# A helical minibinder against proline iminopeptidase

The target is a protein from the Telluria group annotated as a proline iminopeptidase, and the sequence used here may be just one domain of it. The site consists mostly of loops, with a hydrophobic stretch at its center and charged residues on neighboring helices. The binder has 64 residues and three helices.

Target sequence: MDQGITAPLRFGLSERIIQSLTEVFSRFPEVEEVLVHGSRATGGYKPHSDIDLAVIAPAMTEREFSRLWNMLDDLPILFKLDVVLFEQVTRPALKQNIQDKGVPLYRRADLDQPGPGEPGDPGRTGTVR

Starting binder: SKEELKKLFEQAQKVLDAYYELGYSQLSEEEKKVFKKTFGLFYSKGDVRAGIKEFKRLFYSLKF

Here is the predicted structure of the unmutated complex.
């Protein structure tokens, strides 16, 4: 039952959870970035705290966001996911909090960069099957 | 109590991570005990994902 012995967890979340989330986001080209906000971004979280996510996706339609939400909701994760589309956030305090304290979880631009020693490698990080 | 439920949630989430990383047979005896308590019925029916959804539904209906 040893946790946290090797290295601190990002946002207090296991690597399985982080990878599950980022794999879903990678399937939606309109998602440019996803920020963790709320207690897991600031470090004030409890072990059962929600995962608060702000999706930066200016070109994403409401239908596409619903598909994204359904895929996230279907993940084998017990934590409650609180997902907002940043461009649809109207409450100024929430928008400011996301802008001021949001921490990147996923950036599409990072997926498109080849490693320093592998220019032109067509490899991908995940299989879509 | 609420504290017992929060502890169960924490144990359930940890054992779920271990289950997806290692598989049931590689879980420790303590992990198997927690897994059977939380997801065992659904696992025996071949549908752990349904068990996850039901656990979430019940847990969140109790208001934390």
């Amino acid at each position: 039952m040893d946790q946290g012995i090797t290295a601190p967890l990002r946002f207090g979340l296991s690597e399985r959870i982080i990878q599950s989330l980022t794999e879903v986001f990678s399937r939606f080209p309109e998602v440019e970035e996803v920020l963790v906000h709320g207690s897991r971004a600031t470090g004030g979280y409890k072990p059962h705290s929600d995962i608060d996510l702000a999706v930066i996706a200016p070109a994403m339609t409401e239908r596409e966001f619903s598909r994204l939400w359904n895929m996230l909701d279907d993940l084998p994760i017990l934590f409650k996911l609180d997902v907002v589309l940043f461009e649809q956030v109207t409450r100024p305090a929430l928008k400011q909090n996301i802008q001021d304290k949001g921490v990147p979880l996923y950036r599409r631009a990072d997926l498109d960069q080849p490693g320093p020693g592998e220019p032109g490698d067509p490899g991908r990080t995940g299989t879509v099957r | 109590s609420k504290e017992e439920l929060k502890k169960l949630f924490e144990q359930a989430q940890k054992v779920l991570d271990a289950y997806y990383e290692l598989g049931y047979s590689q879980l420790s005896e303590e992990e198997k005990k927690v897994f059977k308590k939380t997801f065992g019925l659904f696992y025996s029916k071949g549908d752990v994902r349904a068990g996850i959804k039901e656990f979430k539904r019940l847990f969140y209906s109790l208001k934390f």

All structures here are computed, and every outcome rests on a predicted interface rather than a measured affinity.

The hydrophobic stretch runs from target P76 to F79. In the starting model, binder F9, Q13, L16, F39, F55 and K56 gather around target L78. Target P47 and H48 form one flank, S14, R16 and I17 form another, and D74 faces the binder's third helix. Each trial makes its substitutions in the best design so far.

## The flanks of the site and target P76

Trial 1 combines K6I in helix 1 with V34I in helix 2. The variant's predicted hold on the target is firmer than the starting design's. Binder I6 packs against target H48, as the lysine did, while position 34 has no steady target contact before or after. A compact hydrophobic side chain may suit the histidine ring better, but this trial cannot divide the credit. Both substitutions are carried forward.

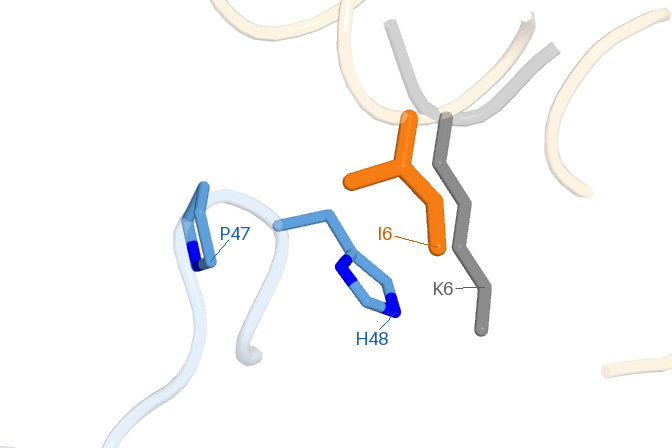
K6I beside target P47 and H48, with the old side chain in gray, the new one in orange and target residues in blue. Dashes in these pictures mark polar contacts in a single prediction; only those that persist from model to model count as bonds in the text.

Trial 2 makes D17R in helix 1. According to the prediction, this variant binds far worse than the best design so far. Binder D17 hydrogen-bonds to target S14 and forms a salt bridge with target R16, whereas the arginine variant cannot be placed with confidence. The likely cause is that a positive charge now faces another positive charge. D17 stays.

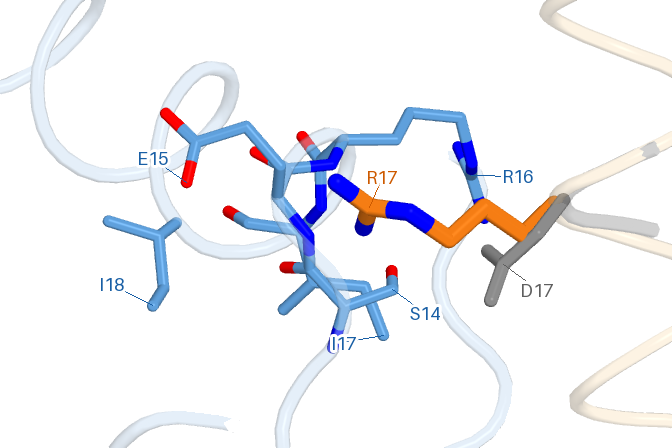
D17R, laid onto the earlier design's pose, near target S14, R16 and I17.

Trial 3 pairs D17N with Y20L, also in helix 1. Predicted binding suffers badly. Binder N17 packs against target R16 and hydrogen-bonds to it, but the salt bridge and the bond to target S14 are gone. Binder L20 still touches target R16 and P76, as the tyrosine did. The lost charge, the lost ring or both could be responsible, and neither substitution is kept.

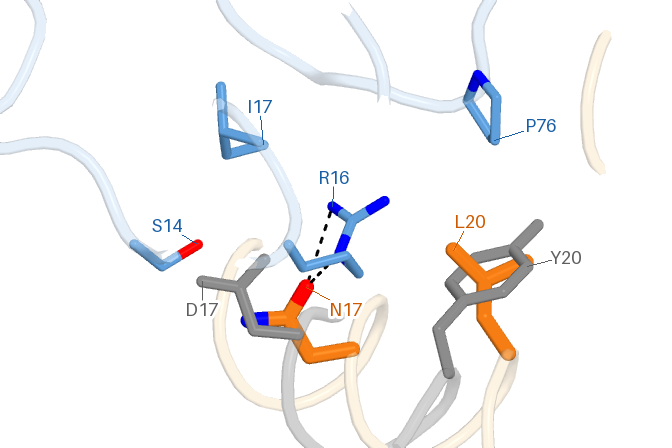
D17N and Y20L with target S14, R16, I17 and P76.

Trial 4 tests I52A in helix 3. The calculations indicate that it is roughly neutral toward complex formation. Binder I52 lies against target P76 and L78, while alanine reaches only P76. Nearby, binder K56 shifts its hydrogen bond from the backbone of target I77 to that of F79, and binder Y60 loses its bond to target L78. The interface seems to absorb the smaller side chain by rearranging, but with no gain, I52 remains.

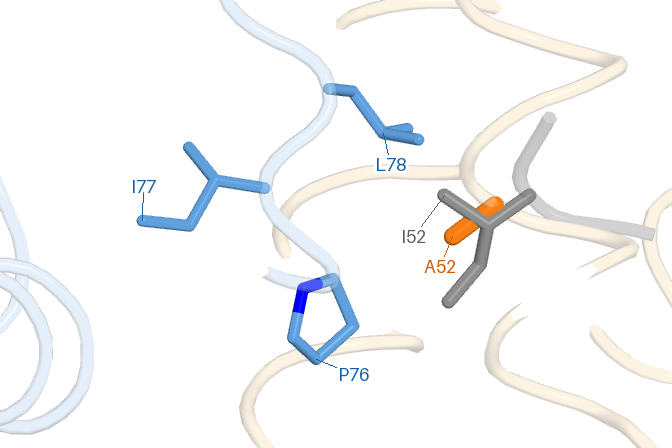
I52A next to target P76, I77 and L78.

Trial 5 makes Y20G. Judged against the best design so far, the modelled hold is much looser. The binder's tyrosine covers target R16 and P76, and without it no reliable pose emerges. Glycine offers nothing to pack with and tends to destabilize helices, either of which could explain the result. Y20 is retained.

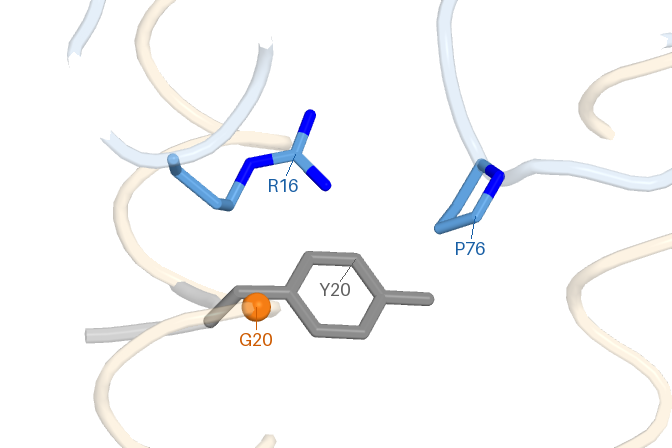
Y20G with target R16 and P76.

## The binder's C-terminal end and central face

Trial 6 introduces F59L in helix 3. The variant is predicted to bind about as well as the best design so far. Binder F59 rests on target H48, and leucine makes no steady target contact. Binder F64 now packs on that histidine, which may compensate. The substitution is not adopted.

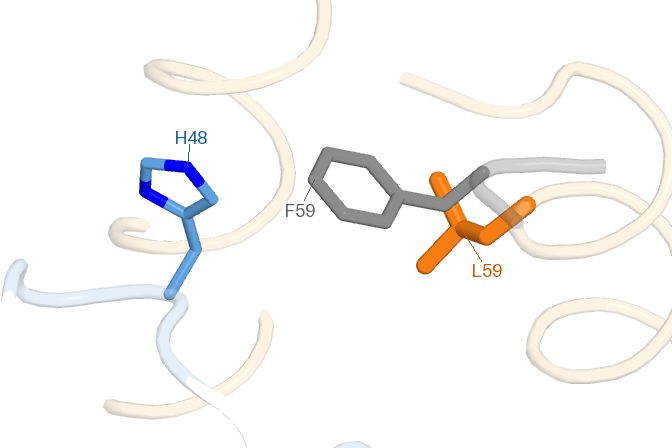
F59L near target H48.

Trial 7 makes F64T at the end of the chain. Computed binding is essentially unaffected. With F59 in place, neither phenylalanine nor threonine at binder position 64 touches the target consistently, so there appears to be little to lose or gain. F64 stays.

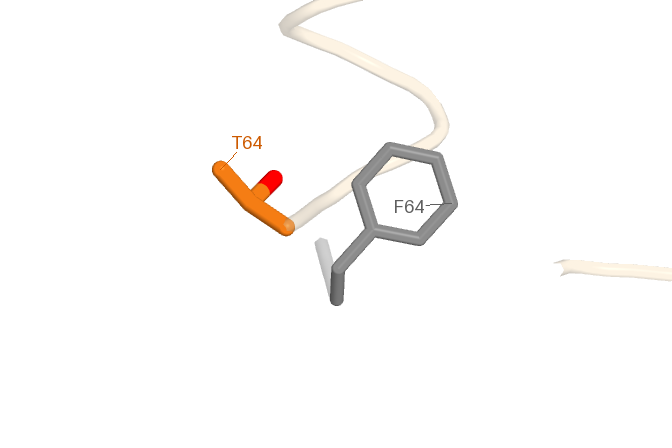
F64T, with the old binder laid onto the new pose and no target residue close enough to draw.

Trial 8 combines F9Y in helix 1 with I52Q in helix 3. The calculations indicate that the pair strongly disfavors complex formation. Binder F9 normally packs against target H48, L78 and F79, and binder I52 against target P76 and L78; the variant has no dependable pose. Both substitutions bring polar groups to a largely hydrophobic surface, a plausible cost that cannot be assigned to either alone. Both are discarded.

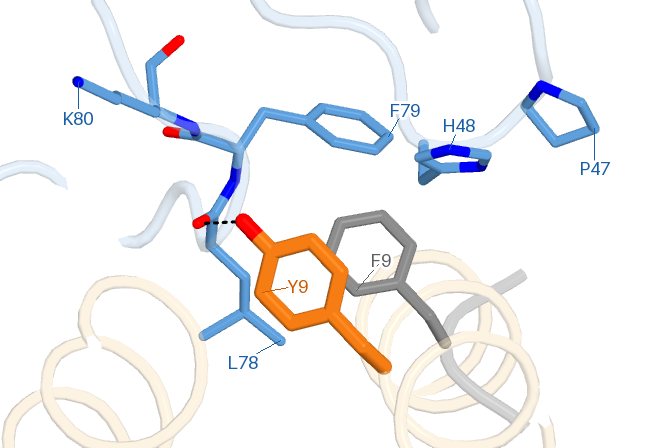
F9Y among target P47, H48, L78, F79 and K80.

## Outlying positions and the packing around target L78

Trial 9 makes E31Q in helix 2. The predicted hold is firmer than that of the best design so far. Neither side chain has a steady target contact, although binder R49 gains packing against target D74. Removing a negative charge might act indirectly, but the contacts do not establish a cause. Q31 is carried forward.

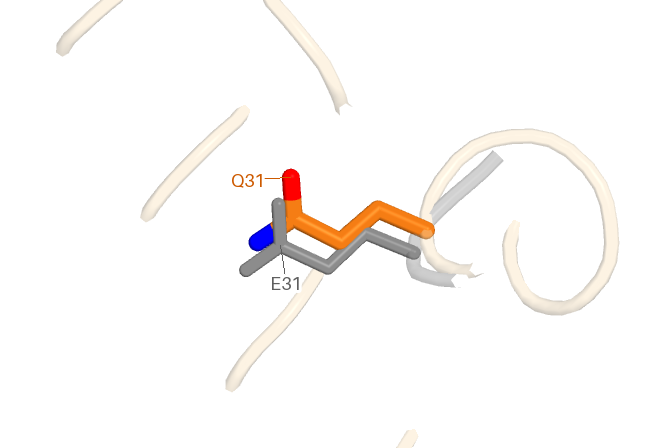
E31Q, with no target residue close enough to draw.

Trial 10 tests L16Y in helix 1. According to the prediction, the variant binds far worse. Binder L16 fits against target L78, and with tyrosine there the model finds no convincing arrangement. A large, rigid ring probably crowds a spot where several binder side chains already converge. L16 is kept.

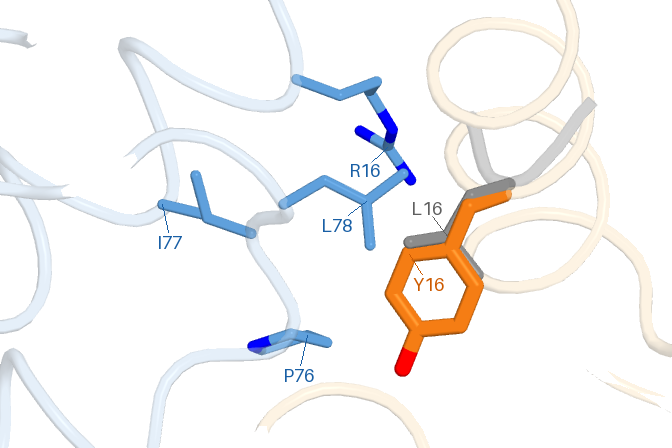
L16Y with target R16, P76, I77 and L78.

Trial 11 makes L22N, also in helix 1. Predicted binding improves. Binder position 22 has no steady target contact with either residue, and the packing that binder R49 had gained on target D74 disappears. The contacts leave this improvement unexplained. N22 joins the best design so far.

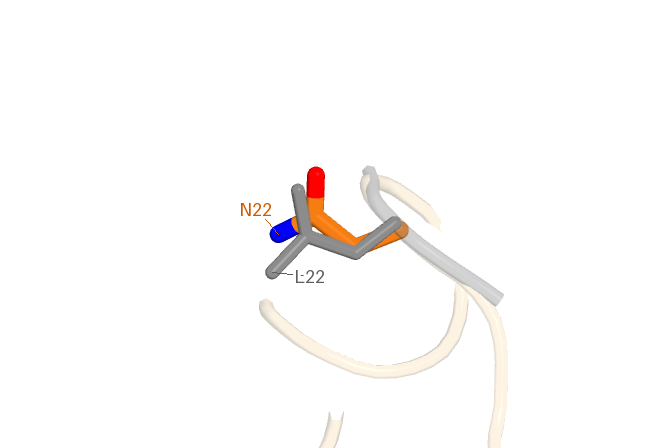
L22N, with no target residue near enough to be shown.

Trial 12 combines Q26N, in a binder loop, with I52A. In the calculations, the pair strongly disfavors the complex. Position 26 stays clear of the target, while A52 only grazes target L78 and no longer packs on P76. Binder F59 loses target H48, and binder Y60 loses its hydrogen bond to the target L78 backbone. I52A alone was neutral in an earlier design, so the cause could be Q26N, the combination or the changed background. Neither is kept.

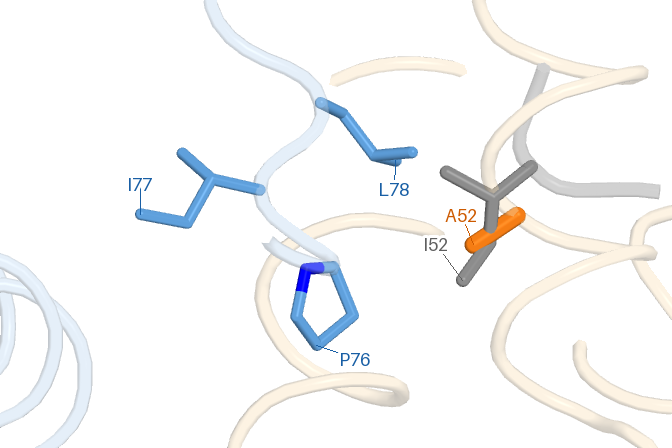
I52A beside target P76, I77 and L78.

## Target H48 and the L78 loop

Trial 13 makes F59Y. Compared with the best design so far, the modelled hold is looser. Tyrosine only brushes target H48, where phenylalanine packed against it. Binder E10 gains a hydrogen bond to that histidine, but binder Q13 loses contact with target I17. Since leucine gave up the H48 contact without penalty, the trouble may lie in accommodating the added hydroxyl. F59 stays.

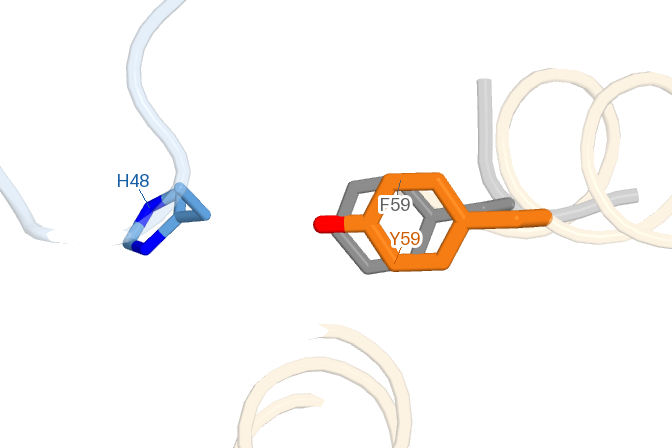
F59Y near target H48.

Trial 14 tests I6M. The variant is predicted to bind worse than the best design so far. By now binder I6 packs against both target P47 and H48, while methionine keeps only H48. Binder K56 adds packing on target I77, evidently without making up the difference. A branched side chain seems to fill this spot better than a flexible, unbranched one, and I6 remains.

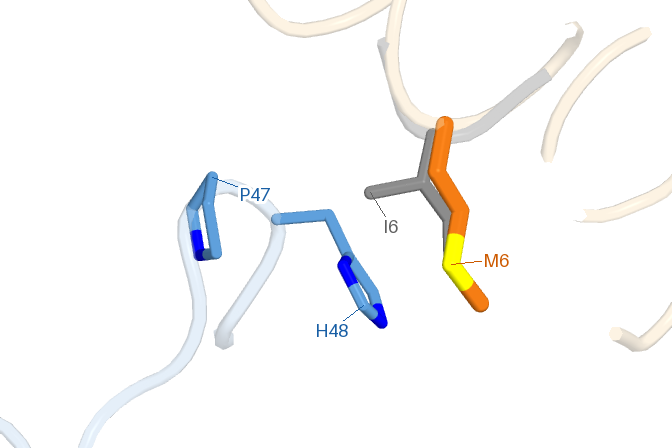
I6M with target P47 and H48.

Trial 15 pairs Q13F in helix 1 with K56D in helix 3. Computed binding suffers severely. Binder Q13 packs on target I17, L78 and F79 and hydrogen-bonds to the L78 backbone. Binder K56 packs on target L78 and bonds to the I77 backbone. The variant yields no trustworthy pose. Phenylalanine's side chain cannot form such bonds, and aspartate is short and oppositely charged to lysine, so either could be at fault. Both are dropped.

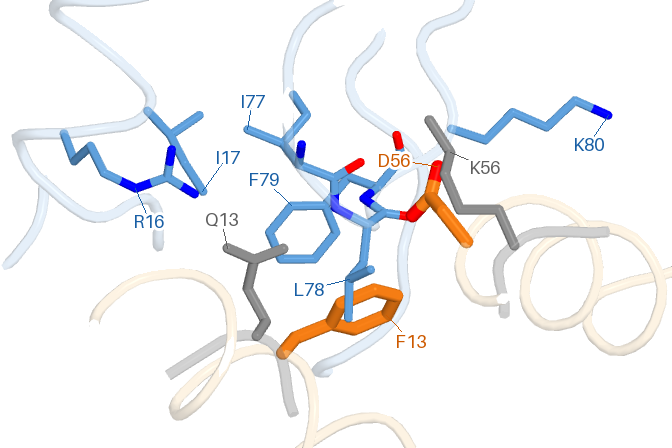
Q13F and K56D, laid onto the earlier design's pose, around target I17, I77, L78 and F79.

Trial 16 makes L16F. The calculations indicate that it strongly disfavors complex formation. As with tyrosine, the leucine's contact with target L78 gives way to an uncertain pose. Phenylalanine has no hydroxyl, so the two results together point to ring size or shape more than to polarity. L16 stays.

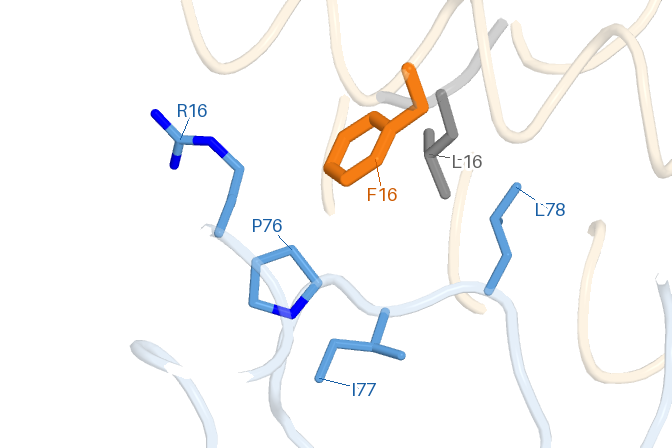
L16F with target R16, P76, I77 and L78.

Trial 17 tests K56F alone. The predicted hold is much looser than that of the best design so far, and no pose is well supported. The binder's lysine does two jobs, laying its carbon chain against target L78 and donating a hydrogen bond to the I77 backbone. Neither phenylalanine nor the earlier aspartate offers that mix of reach and donor chemistry, which probably matters here. K56 is retained.

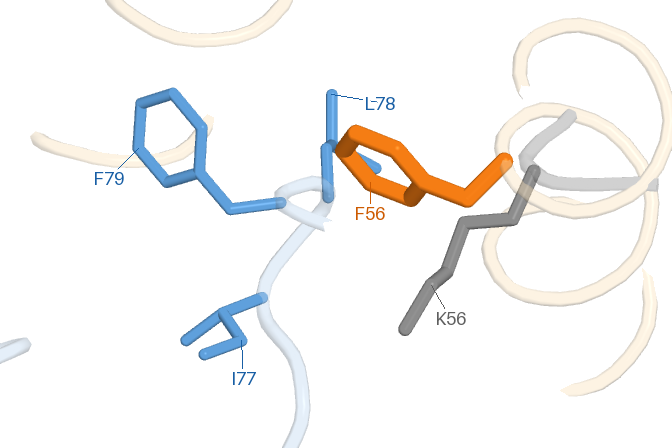
K56F, laid onto the earlier design's pose, beside target I77, L78 and F79.

Trial 18 combines F9Y with L58K in helix 3. According to the prediction, the variant binds far worse. Binder Y9 keeps the packing on target H48, L78 and F79 and even adds a hydrogen bond to the L78 backbone, though binder F59 loses target H48. Position 58 has no steady target contact either way, but lysine could disturb the binder's own packing. Both variants containing F9Y fare badly, which casts suspicion on it without isolating it. Neither substitution is kept.

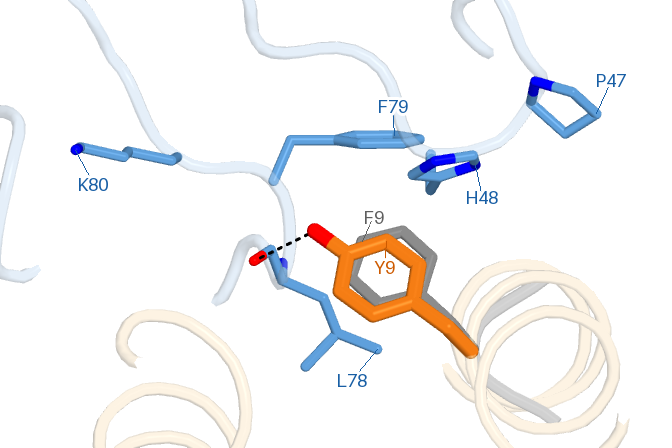
F9Y with target P47, H48, L78, F79 and K80.

Trial 19 makes I6K, restoring the starting residue. Predicted binding suffers greatly. Lysine still touches target H48 but, like methionine, misses P47. Its larger penalty may reflect the added cost of a charge at this packing site. This isolates position 6 and suggests that K6I contributed to the gain in trial 1. I6 stays.

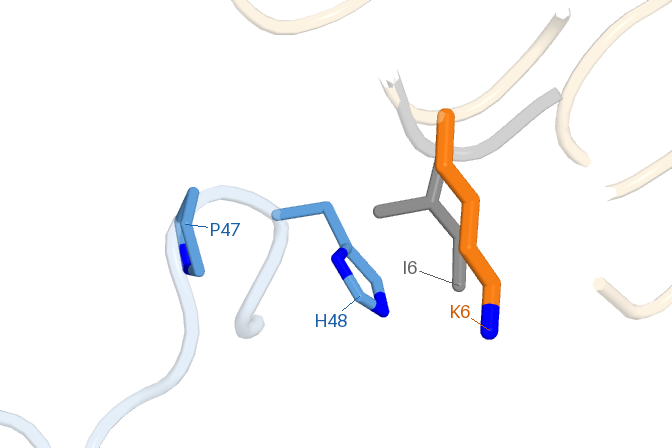
I6K beside target P47 and H48.

## The whole interface

The best design overall is the one from trial 11, carrying K6I, L22N, E31Q and V34I. Its modelled interface is confident, and it is predicted to bind far better than the starting design.

Final binder: SKEELIKLFEQAQKVLDAYYENGYSQLSEEQKKIFKKTFGLFYSKGDVRAGIKEFKRLFYSLKF

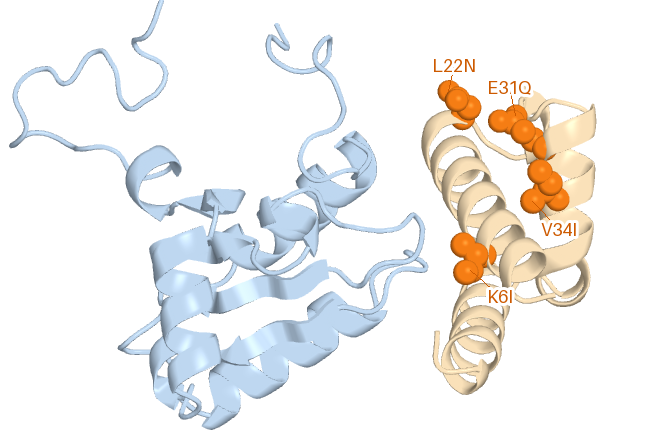
The final complex, with the target in pale blue, the binder in pale orange and the side chains that differ from the start as orange spheres.

The predictions favor a close hydrophobic fit around target L78, supplied by binder F9, L16, F39, I52 and F55. Position 16 prefers leucine to either aromatic residue tried. Position 52 tolerates alanine in one setting, while F39 and F55 are untested. Binder Q13, K56 and Y60 combine packing with hydrogen bonds to the target loop's backbone, a pattern worth preserving, although only K56 is tested alone.

On the flanks, the predictions favor branched, hydrophobic isoleucine at binder position 6 against target P47 and H48, an acidic residue at 17 facing target S14 and R16, and a substantial side chain such as tyrosine at 20 over target R16 and P76. Binder R49 and K53 meet target D74 with complementary charge, though neither is varied. Away from the interface, N22 and Q31 are favored for reasons the contacts do not reveal.

The substitutions to avoid, by these predictions, are lysine or methionine at binder position 6, aromatic rings at 16 or 56, positive charge at 17, glycine at 20 and tyrosine at 59. Added polarity at 9 or 52 also deserves caution, though it appears only in combined substitutions.